# Reading an antibody interface with CyaY

The target is the iron-sulfur cluster assembly protein CyaY from Photobacterium profundum.

Target sequence (residues unprefixed): MMNDTEFHKLVDHALMIIEEGIDESGADIESETTGNVLTLEFENRSQIVINRQEPLHELWLASKSGGYHFKYNNGEWHCTRSGEEFFALVKRECSVHAGETVDWS

Starting antibody Fv (heavy chain H:, light chain L:, each numbered sequentially): VH: QVQLQESGPGLVKPSQTLSLTCSFSGFSLSTSGVGMGWIRQPSGKGLEWLAHITYDGDIYYNPSLKSRLTISKDTSKNQVSLKITSVTAADTAVYFCARLLDRTESFDSWGQGTLVTVSS VL: DIQMTQSTSSLSASVGDRVTITCRASQSIYFLLNWYQQKPGKAVKLLIYWAFTLESGVPSRFSGSGSGTDYTLTISSLQQEDFATYFCQQALSDPATFGQGTKLEIK

Here is the predicted structure of the unmutated complex.
């Protein structure tokens, strides 16, 4: 299985994709990384908080819709409860917080 | 109705293994997004998280105690157990089990706690 | 690990008083903070999750506020059954960490 160094590398890559995607989207979303946490702040002052959990090798996301845990398998991060793919969920939750469609390629 | 009940030995001698069992009802530990944790409280002190086990079998231990802790579950009996090896007086505390919800990272239902005293 | 500090270990108050209990995290936890009530011989009770949301069955006289590192639990009109110890817990990351508790005593 994945070691801690591989885990952090995969998470760093995933969070970079989010930051770059938000820049591409042109949406009014402020992203900020502090330590291991990426925050997304929306015009309405709501936040999405994305953290990493080293002991379980998980990504955690908290939005106004609730908390989500993700595990890496076969090149993708999937929600442990629903199986939803991480980037699809981030786009959906960004759209919920923004009140408009937020998307990127 | 969710109910949790801890049981333990009451008194344990130093260097022995402390075994605790949490029996619960009103939910299944196979329910998605549910876990069970153990938290302890020495007399007059704060709460210290020890370990948790999730519905899908993931286990996480308090790093400072990891070498001495073993958590396990028996889903068919609605039980979760904790063992602490090589106990000392510092392990004297009230021990709680509690249900962990991953959607809020909260312990939403607790047992009443069981006192364990480590004494010669 | 994220340290949670409740600087006040005990408070004295009377029935009907407005009471505030504070909690500080060693780093921003954004809004990911839970509050618990503990009475001797009883199961610990979740009151508020994620700083603001009352758990089902919790009286509306309880409320939460705060952001970043500083959080507050408020009881708007203290009732006899509210005399207890109150703990905060950060929900940002494992391991779960708790404040030391604030005991609310009858004056």
């Amino acid at each position: 299985m994945m070691n801690d160094t591989e885990f952090h590398k995969l998470v760093d890559h995933a969070l970079m994709i989010i930051e770059e995607g938000i820049d591409e989207s042109g949406a009014d979303i402020e992203s900020e990384t502090t330590g291991n946490v990426l925050t997304l702040e929306f015009e309405n002052r709501s936040q999405i908080v994305i953290n990493r959990q080293e002991p379980l090798h998980e990504l955690w996301l908290a939005s106004k819709s609730g908390g989500y845990h993700f595990k890496y398998n076969n090149g993708e991060w999937h929600c442990t409860r629903s199986g939803e793919e991480f980037f699809a969920l981030v786009k959906r939750e960004c759209s919920v917080h923004a009140g408009e469609t937020v998307d990127w390629s | 109705q969710v109910q949790l009940q801890e049981s333990g030995p009451g008194l344990v001698k130093p260097s022995q293994t402390l075994s605790l069992t949490c029996s619960f009802s009103g939910f299944s530990l196979s329910t998605s997004g549910v876990g069970m944790g153990w938290i302890r409280q020495p007399s007059g002190k704060g709460l210290e998280w020890l370990a948790h086990i999730t519905y899908d079998g993931d286990i996480y231990y308090n790093p400072s105690l990891k070498s001495r802790l073993t958590i396990s579950k028996d889903t068919s009996k609605n039980q979760v157990s904790l063992k602490i090896t090589s106990v000392t007086a510092a392990d004297t505390a009230v021990y709680f089990c509690a249900r962990l919800l991953d959607r809020t990272e909260s312990f939403d239902s607790w047992g009443q706690g069981t006192l364990v005293t480590v004494s010669s | 690990d994220i340290q949670m500090t409740q600087s006040t270990s005990s408070l004295s108050a009377s029935v009907g008083d407005r009471v505030t209990i504070t909690c500080r995290a060693s780093q921003s936890i954004y809004f990911l903070l839970n509050w618990y009530q503990q009475k001797p011989g009883k199961a610990v009770k979740l009151l508020i999750y994620w700083a603001f949301t009352l758990e089902s069955g919790v009286p509306s006289r309880f409320s939460g506020s705060g952001s970043g590192t500083d959080y507050t639990l408020t009881i708007s009109s203290l009732q006899q059954e509210d005399f207890a110890t109150y703990f905060c817990q950060q929900a940002l990351s494992d391991p779960a960490t708790f404040g030391q508790g604030t005991k609310l005593e009858i004056k």

All structures here are predicted, and every binding outcome is computed from them rather than measured.

## Round 1

H:I59, in CDR-H2, only grazes L56. Does the H:I59L variant hold on to the target more tightly?

Result: Seemingly not; its predicted grip stays similar, and the starting design remains the parent. The leucine makes no steady target contact, suggesting that this position lies at the margin of the interface.

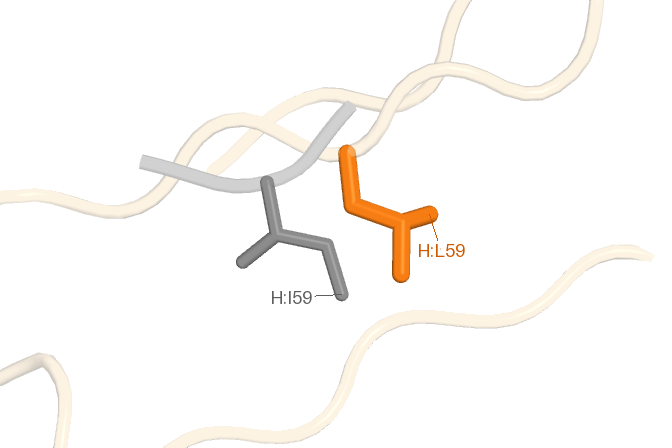
H:I59L, with no target residue near enough to draw; close-ups show the old side chain in gray, the new in orange and target residues in blue. Throughout, dashed lines are the polar contacts of just the one model drawn; the text counts only contacts that most of the models share.

## Round 2

L:W50, in CDR-L2, lies against A62, G66 and G67. Is the effect of L:W50D on predicted affinity enhancing, neutral or detrimental?

Result: Strongly detrimental, so the parent stays. The variant cannot be placed on the target with confidence, leaving its contacts unknown. Glycines expose backbone that a broad ring can cover, and a small, charged aspartate is probably a poor substitute.

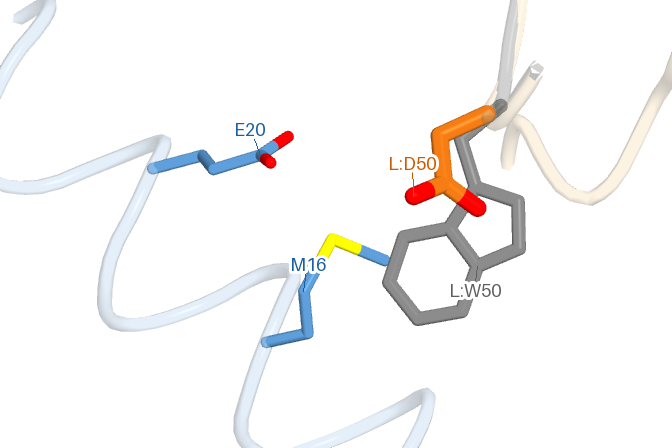
L:W50D, with the old binder overlaid on the new pose and target M16 and E20 drawn.

## Round 3

H:R103, in CDR-H3, shares a backbone-to-backbone hydrogen bond with G67. Would H:R103S strengthen the binder's grip?

Result: Yes, predicted binding strengthens slightly, and this variant becomes the parent. Serine keeps the G67 bond, which needs no particular side-chain group. The contacts do not explain the small gain.

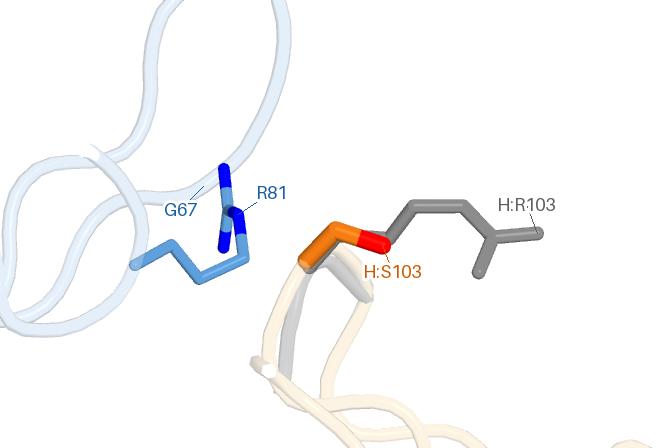
H:R103S beside target G67 and R81.

## Round 4

H:S103 bonds to the G67 backbone, H:E105 touches W60 and hydrogen-bonds to H69, and L:D94 rests on W60. Does the H:S103E + H:E105D + L:D94E variant hold on more tightly?

Result: Seemingly not; its modelled grip loosens greatly, and the parent stays. H:E103 forms a salt bridge with R81 but lacks the G67 bond, and L:W50 also loses G67. H:D105 keeps both partners, while L:E94 retains W60 and bonds to Q53 through its backbone. Losing hold of G67 may outweigh the new salt bridge, though no single change can be blamed.

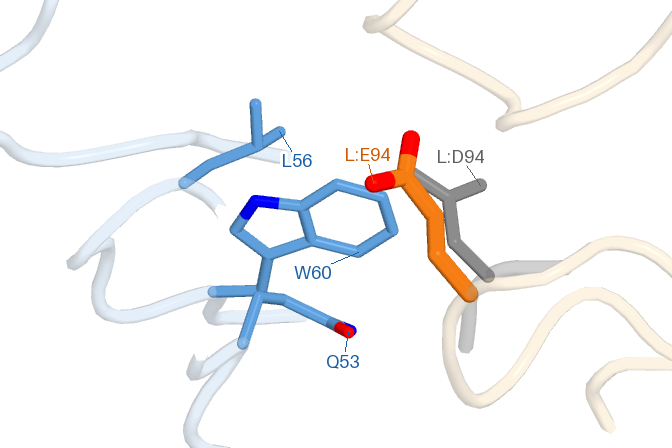
L:D94E with target Q53, L56 and W60.

## Round 5

H:D58, in CDR-H2, touches L56 and forms a salt bridge with K71, while sitting near the target's like-charged E58. How would you classify H:D58V: enhancing, neutral or detrimental?

Result: Highly detrimental to predicted affinity, and the change is dropped. Valine still meets L56 but cannot pair with K71. The salt bridge appears to be worth much more than any relief from repulsion by E58.

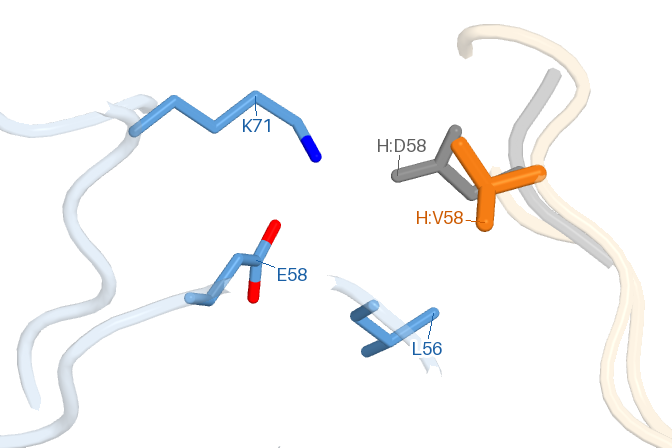
H:D58V among target L56, E58 and K71.

## Round 6

H:Y60 in CDR-H2 leans on P55, L:F52 in CDR-L2 has no steady partner, and L:D94 in CDR-L3 touches W60. Would H:Y60V + L:F52D + L:D94I strengthen the grip?

Result: Yes, binding is predicted to strengthen, and all three changes enter the parent. H:V60 contacts P55 and L56, L:I94 fits against Q53, P55 and L56, and L:D52 forms a salt bridge with K64. Branched hydrocarbon side chains plausibly suit the nonpolar P55–L56 patch, but the credit belongs to the set.

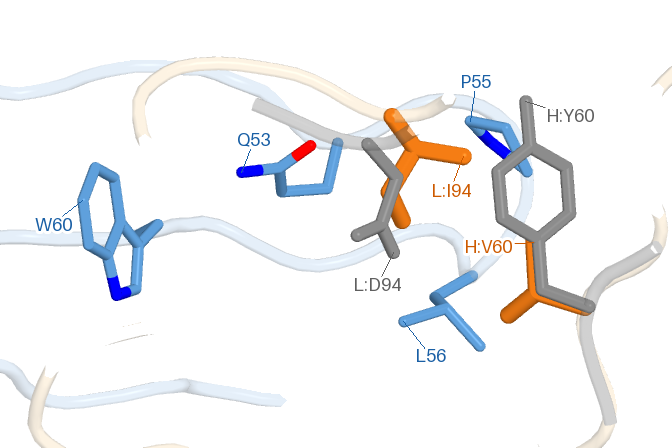
L:D94I and H:Y60V around target Q53, P55, L56 and W60.

## Round 7

H:S32, in CDR-H1, brushes R81. Does the H:S32P variant hold the target more tightly?

Result: Seemingly not; its computed grip stays similar, and the parent is kept. Proline sits against R81, and H:Y55 gains contact with T80, while L:W50 loses contact with W60. These small shifts may simply cancel.

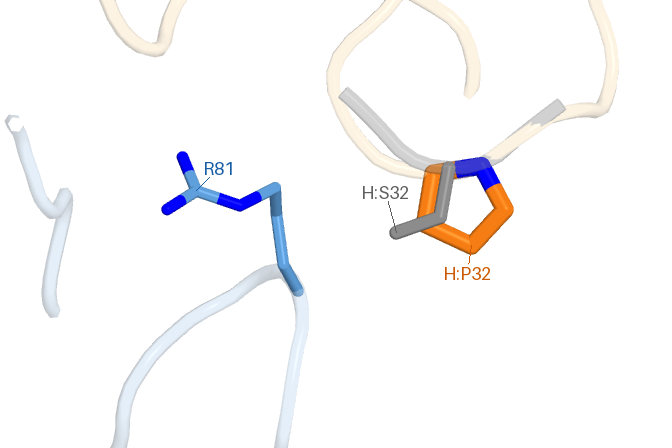
H:S32P next to target R81.

## Round 8

L:P95, in CDR-L3, makes no lasting contact with the target. Is L:P95S enhancing, neutral or detrimental?

Result: Slightly enhancing for predicted affinity, and the variant becomes the parent. Serine only skims P55, while L:F31 loses contact with S63 and K64, and L:W50 loses a backbone hydrogen bond to K64. These contacts do not account for the gain; replacing proline may let the loop settle differently.

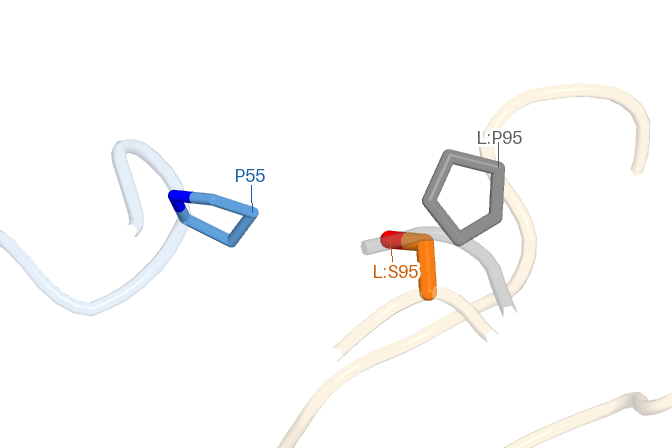
L:P95S near target P55.

## Round 9

H:Y55 in CDR-H2 hydrogen-bonds to the T80 backbone, H:S103 bonds to G67, and L:A91 in CDR-L3 just reaches W60. Would H:Y55H + H:S103R + L:A91S strengthen binding?

Result: No, predicted binding stays roughly where it was, and the parent stands. H:H55 loses the T80 bond, and L:S91 remains marginal. H:R103 keeps G67 and adds a bond to the S65 backbone, but lies against the similarly positive R81. Gains and losses may offset one another.

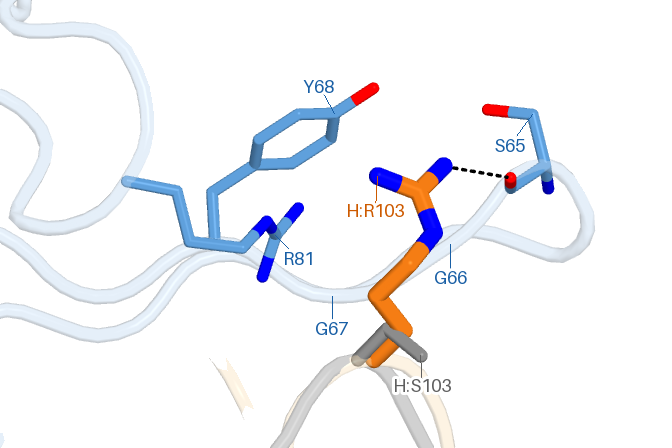
H:S103R with target S65, G66, G67, Y68 and R81.

## Round 10

L:Y30, in CDR-L1, covers V37, T39 and V49 on the target's strands. Does the L:Y30S variant hold on more tightly?

Result: Seemingly not; its predicted grip loosens, so tyrosine stays. Serine makes only glancing contact with T39, Q47 and V49. It is probably too small and polar to cover this largely nonpolar surface as the ring does.

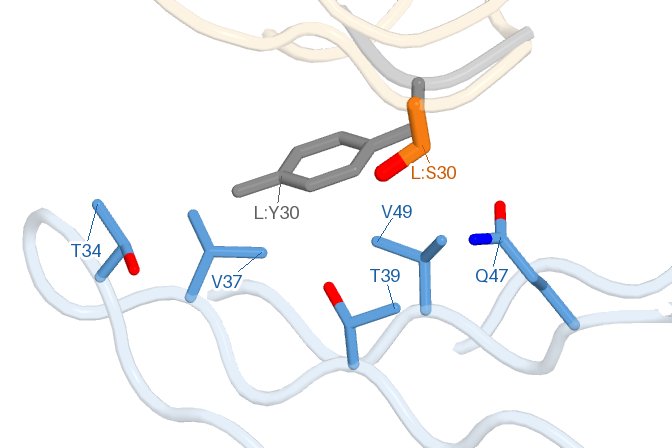
L:Y30S over target T34, V37, T39, Q47 and V49.

## Round 11

H:G33 in CDR-H1 lightly touches R81, while H:D56 and H:I59 in CDR-H2 graze T80 and L56, respectively. Is H:G33H + H:D56A + H:I59M enhancing, neutral or detrimental?

Result: Neutral for computed affinity, leaving the parent in place. H:H33 settles against R81 and H:A56 against T80, while H:M59 finds no steady partner. Elsewhere, H:Y55 loses its T80 bond, H:V60 loses P55 and H:D102 loses H69, so the set seems to trade old contacts for new.

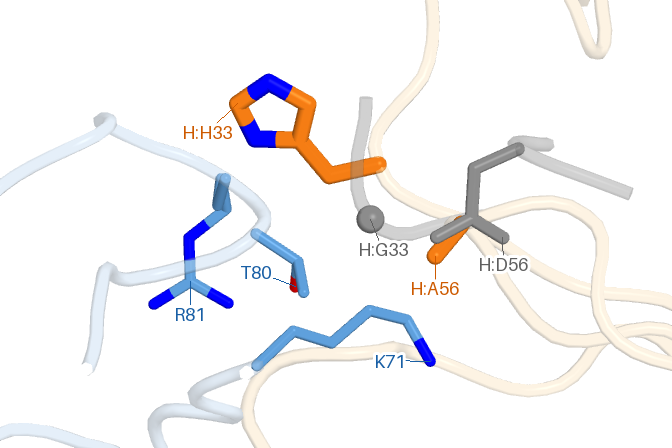
H:D56A and H:G33H with target K71, T80 and R81.

## Round 12

H:V60 and L:I94 share P55 and L56, with L:I94 also touching and backbone-bonding to Q53. L:F31, in CDR-L1, rests on V49. Would H:V60Y + L:F31Y + L:I94L strengthen the grip?

Result: No, the modelled grip weakens, and the parent is retained. L:Y31 keeps V49 and adds hydrogen bonds to the Q47 and A62 backbones. However, H:Y60 no longer reaches L56, and L:L94 no longer reaches P55. Poorer coverage of that patch would agree with round 6, although neither round isolates a change.

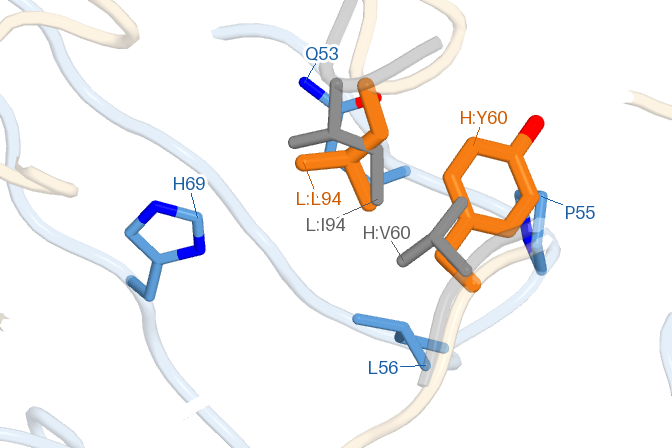
L:I94L and H:V60Y with target Q53, P55, L56 and H69.

## Round 13

H:I59 brushes L56, L:L32 in CDR-L1 nestles against V49, W60 and A62, and L:W50 covers A62, G66 and G67. Does the H:I59V + L:L32W + L:W50L variant hold on more tightly?

Result: Seemingly not; its grip is predicted to loosen, and the parent stays. H:V59 remains peripheral, L:W32 keeps only A62, and L:L50 shifts to K64. Losing the ring at L:50 is a plausible cause given round 2, but the added bulk at L:32 may also matter.

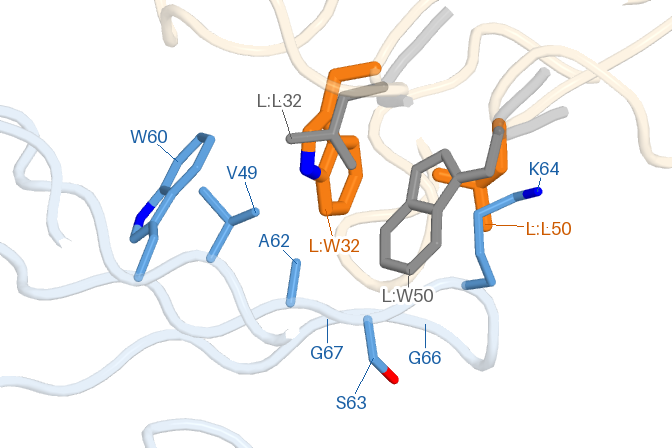
L:W50L and L:L32W with target V49, W60, A62, K64, G66 and G67.

## Round 14

H:D56 makes only faint contact with T80. Is H:D56T enhancing, neutral or detrimental?

Result: Neutral in the prediction, and the change is not kept. Threonine has no steady target contact, so this side chain probably contributes little.

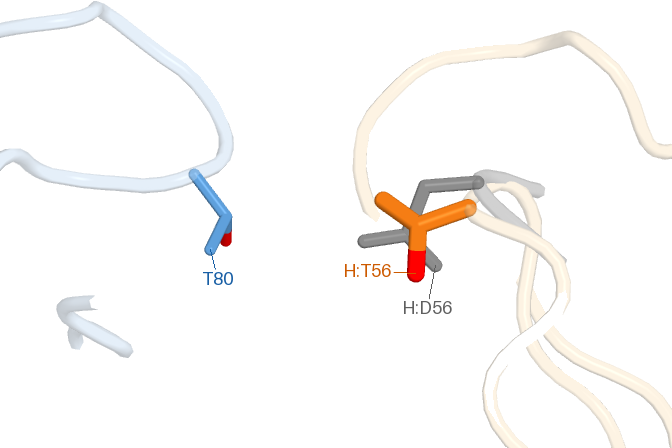
H:D56T near target T80.

## Round 15

H:S32 lies just within reach of R81. Would H:S32Y strengthen how the binder grips the target?

Result: No, expected binding stays about the same, and so does the parent. Tyrosine lies against R81, as proline does in round 7. Extra contact from this position appears to add little.

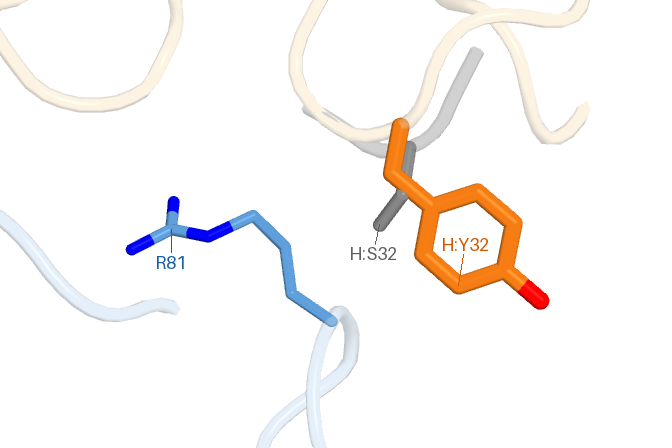
H:S32Y beside target R81.

## What this target wants

The best design is the round 8 variant, H:Y60V + H:R103S + L:F52D + L:D94I + L:P95S. It is predicted to bind far better than the start, with a confidently modelled interface.

Final sequence: VH: QVQLQESGPGLVKPSQTLSLTCSFSGFSLSTSGVGMGWIRQPSGKGLEWLAHITYDGDIVYNPSLKSRLTISKDTSKNQVSLKITSVTAADTAVYFCARLLDSTESFDSWGQGTLVTVSS VL: DIQMTQSTSSLSASVGDRVTITCRASQSIYFLLNWYQQKPGKAVKLLIYWADTLESGVPSRFSGSGSGTDYTLTISSLQQEDFATYFCQQALSISATFGQGTKLEIK

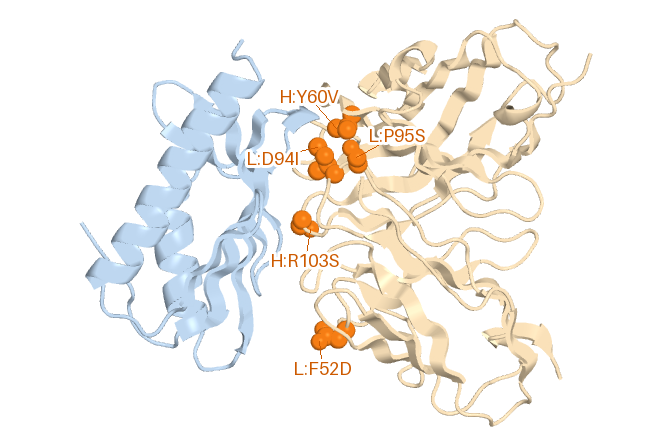
The whole final complex, with the target pale blue, the binder pale orange and side chains that differ from the start as orange spheres.

The predictions favor broad nonpolar coverage of the target's strands and adjoining loop: aromatic L:Y30 over V37, T39 and V49, and L:W50 over A62, G66 and G67. L:F31 and L:L32 fill in around V49. At P55 and L56, they favor the branched pair H:V60 and L:I94, though these are tested only in combinations. L:D52 arrives with that pair, but its K64 salt bridge is not a steady feature of the final interface.

Among polar contacts, the clearest preference is for acidic H:D58 facing K71. The final model also pairs H:D102 with R81, H:E105 with H69, and H:Y55 with the T80 backbone. The binder's own backbone bonds to G67 from H:S103, to N51 and Q53 from L:L92, and to Q53 from L:I94. Serine is slightly favored at H:103 and L:95.

The predictions argue against shrinking the rings at L:30 or L:50 and against removing the charge at H:58. They show little benefit from the changes tried at H:32, H:56 or H:59, and they do not reward new hydrogen bonds or salt bridges that come with lost contacts at G67, P55 or L56.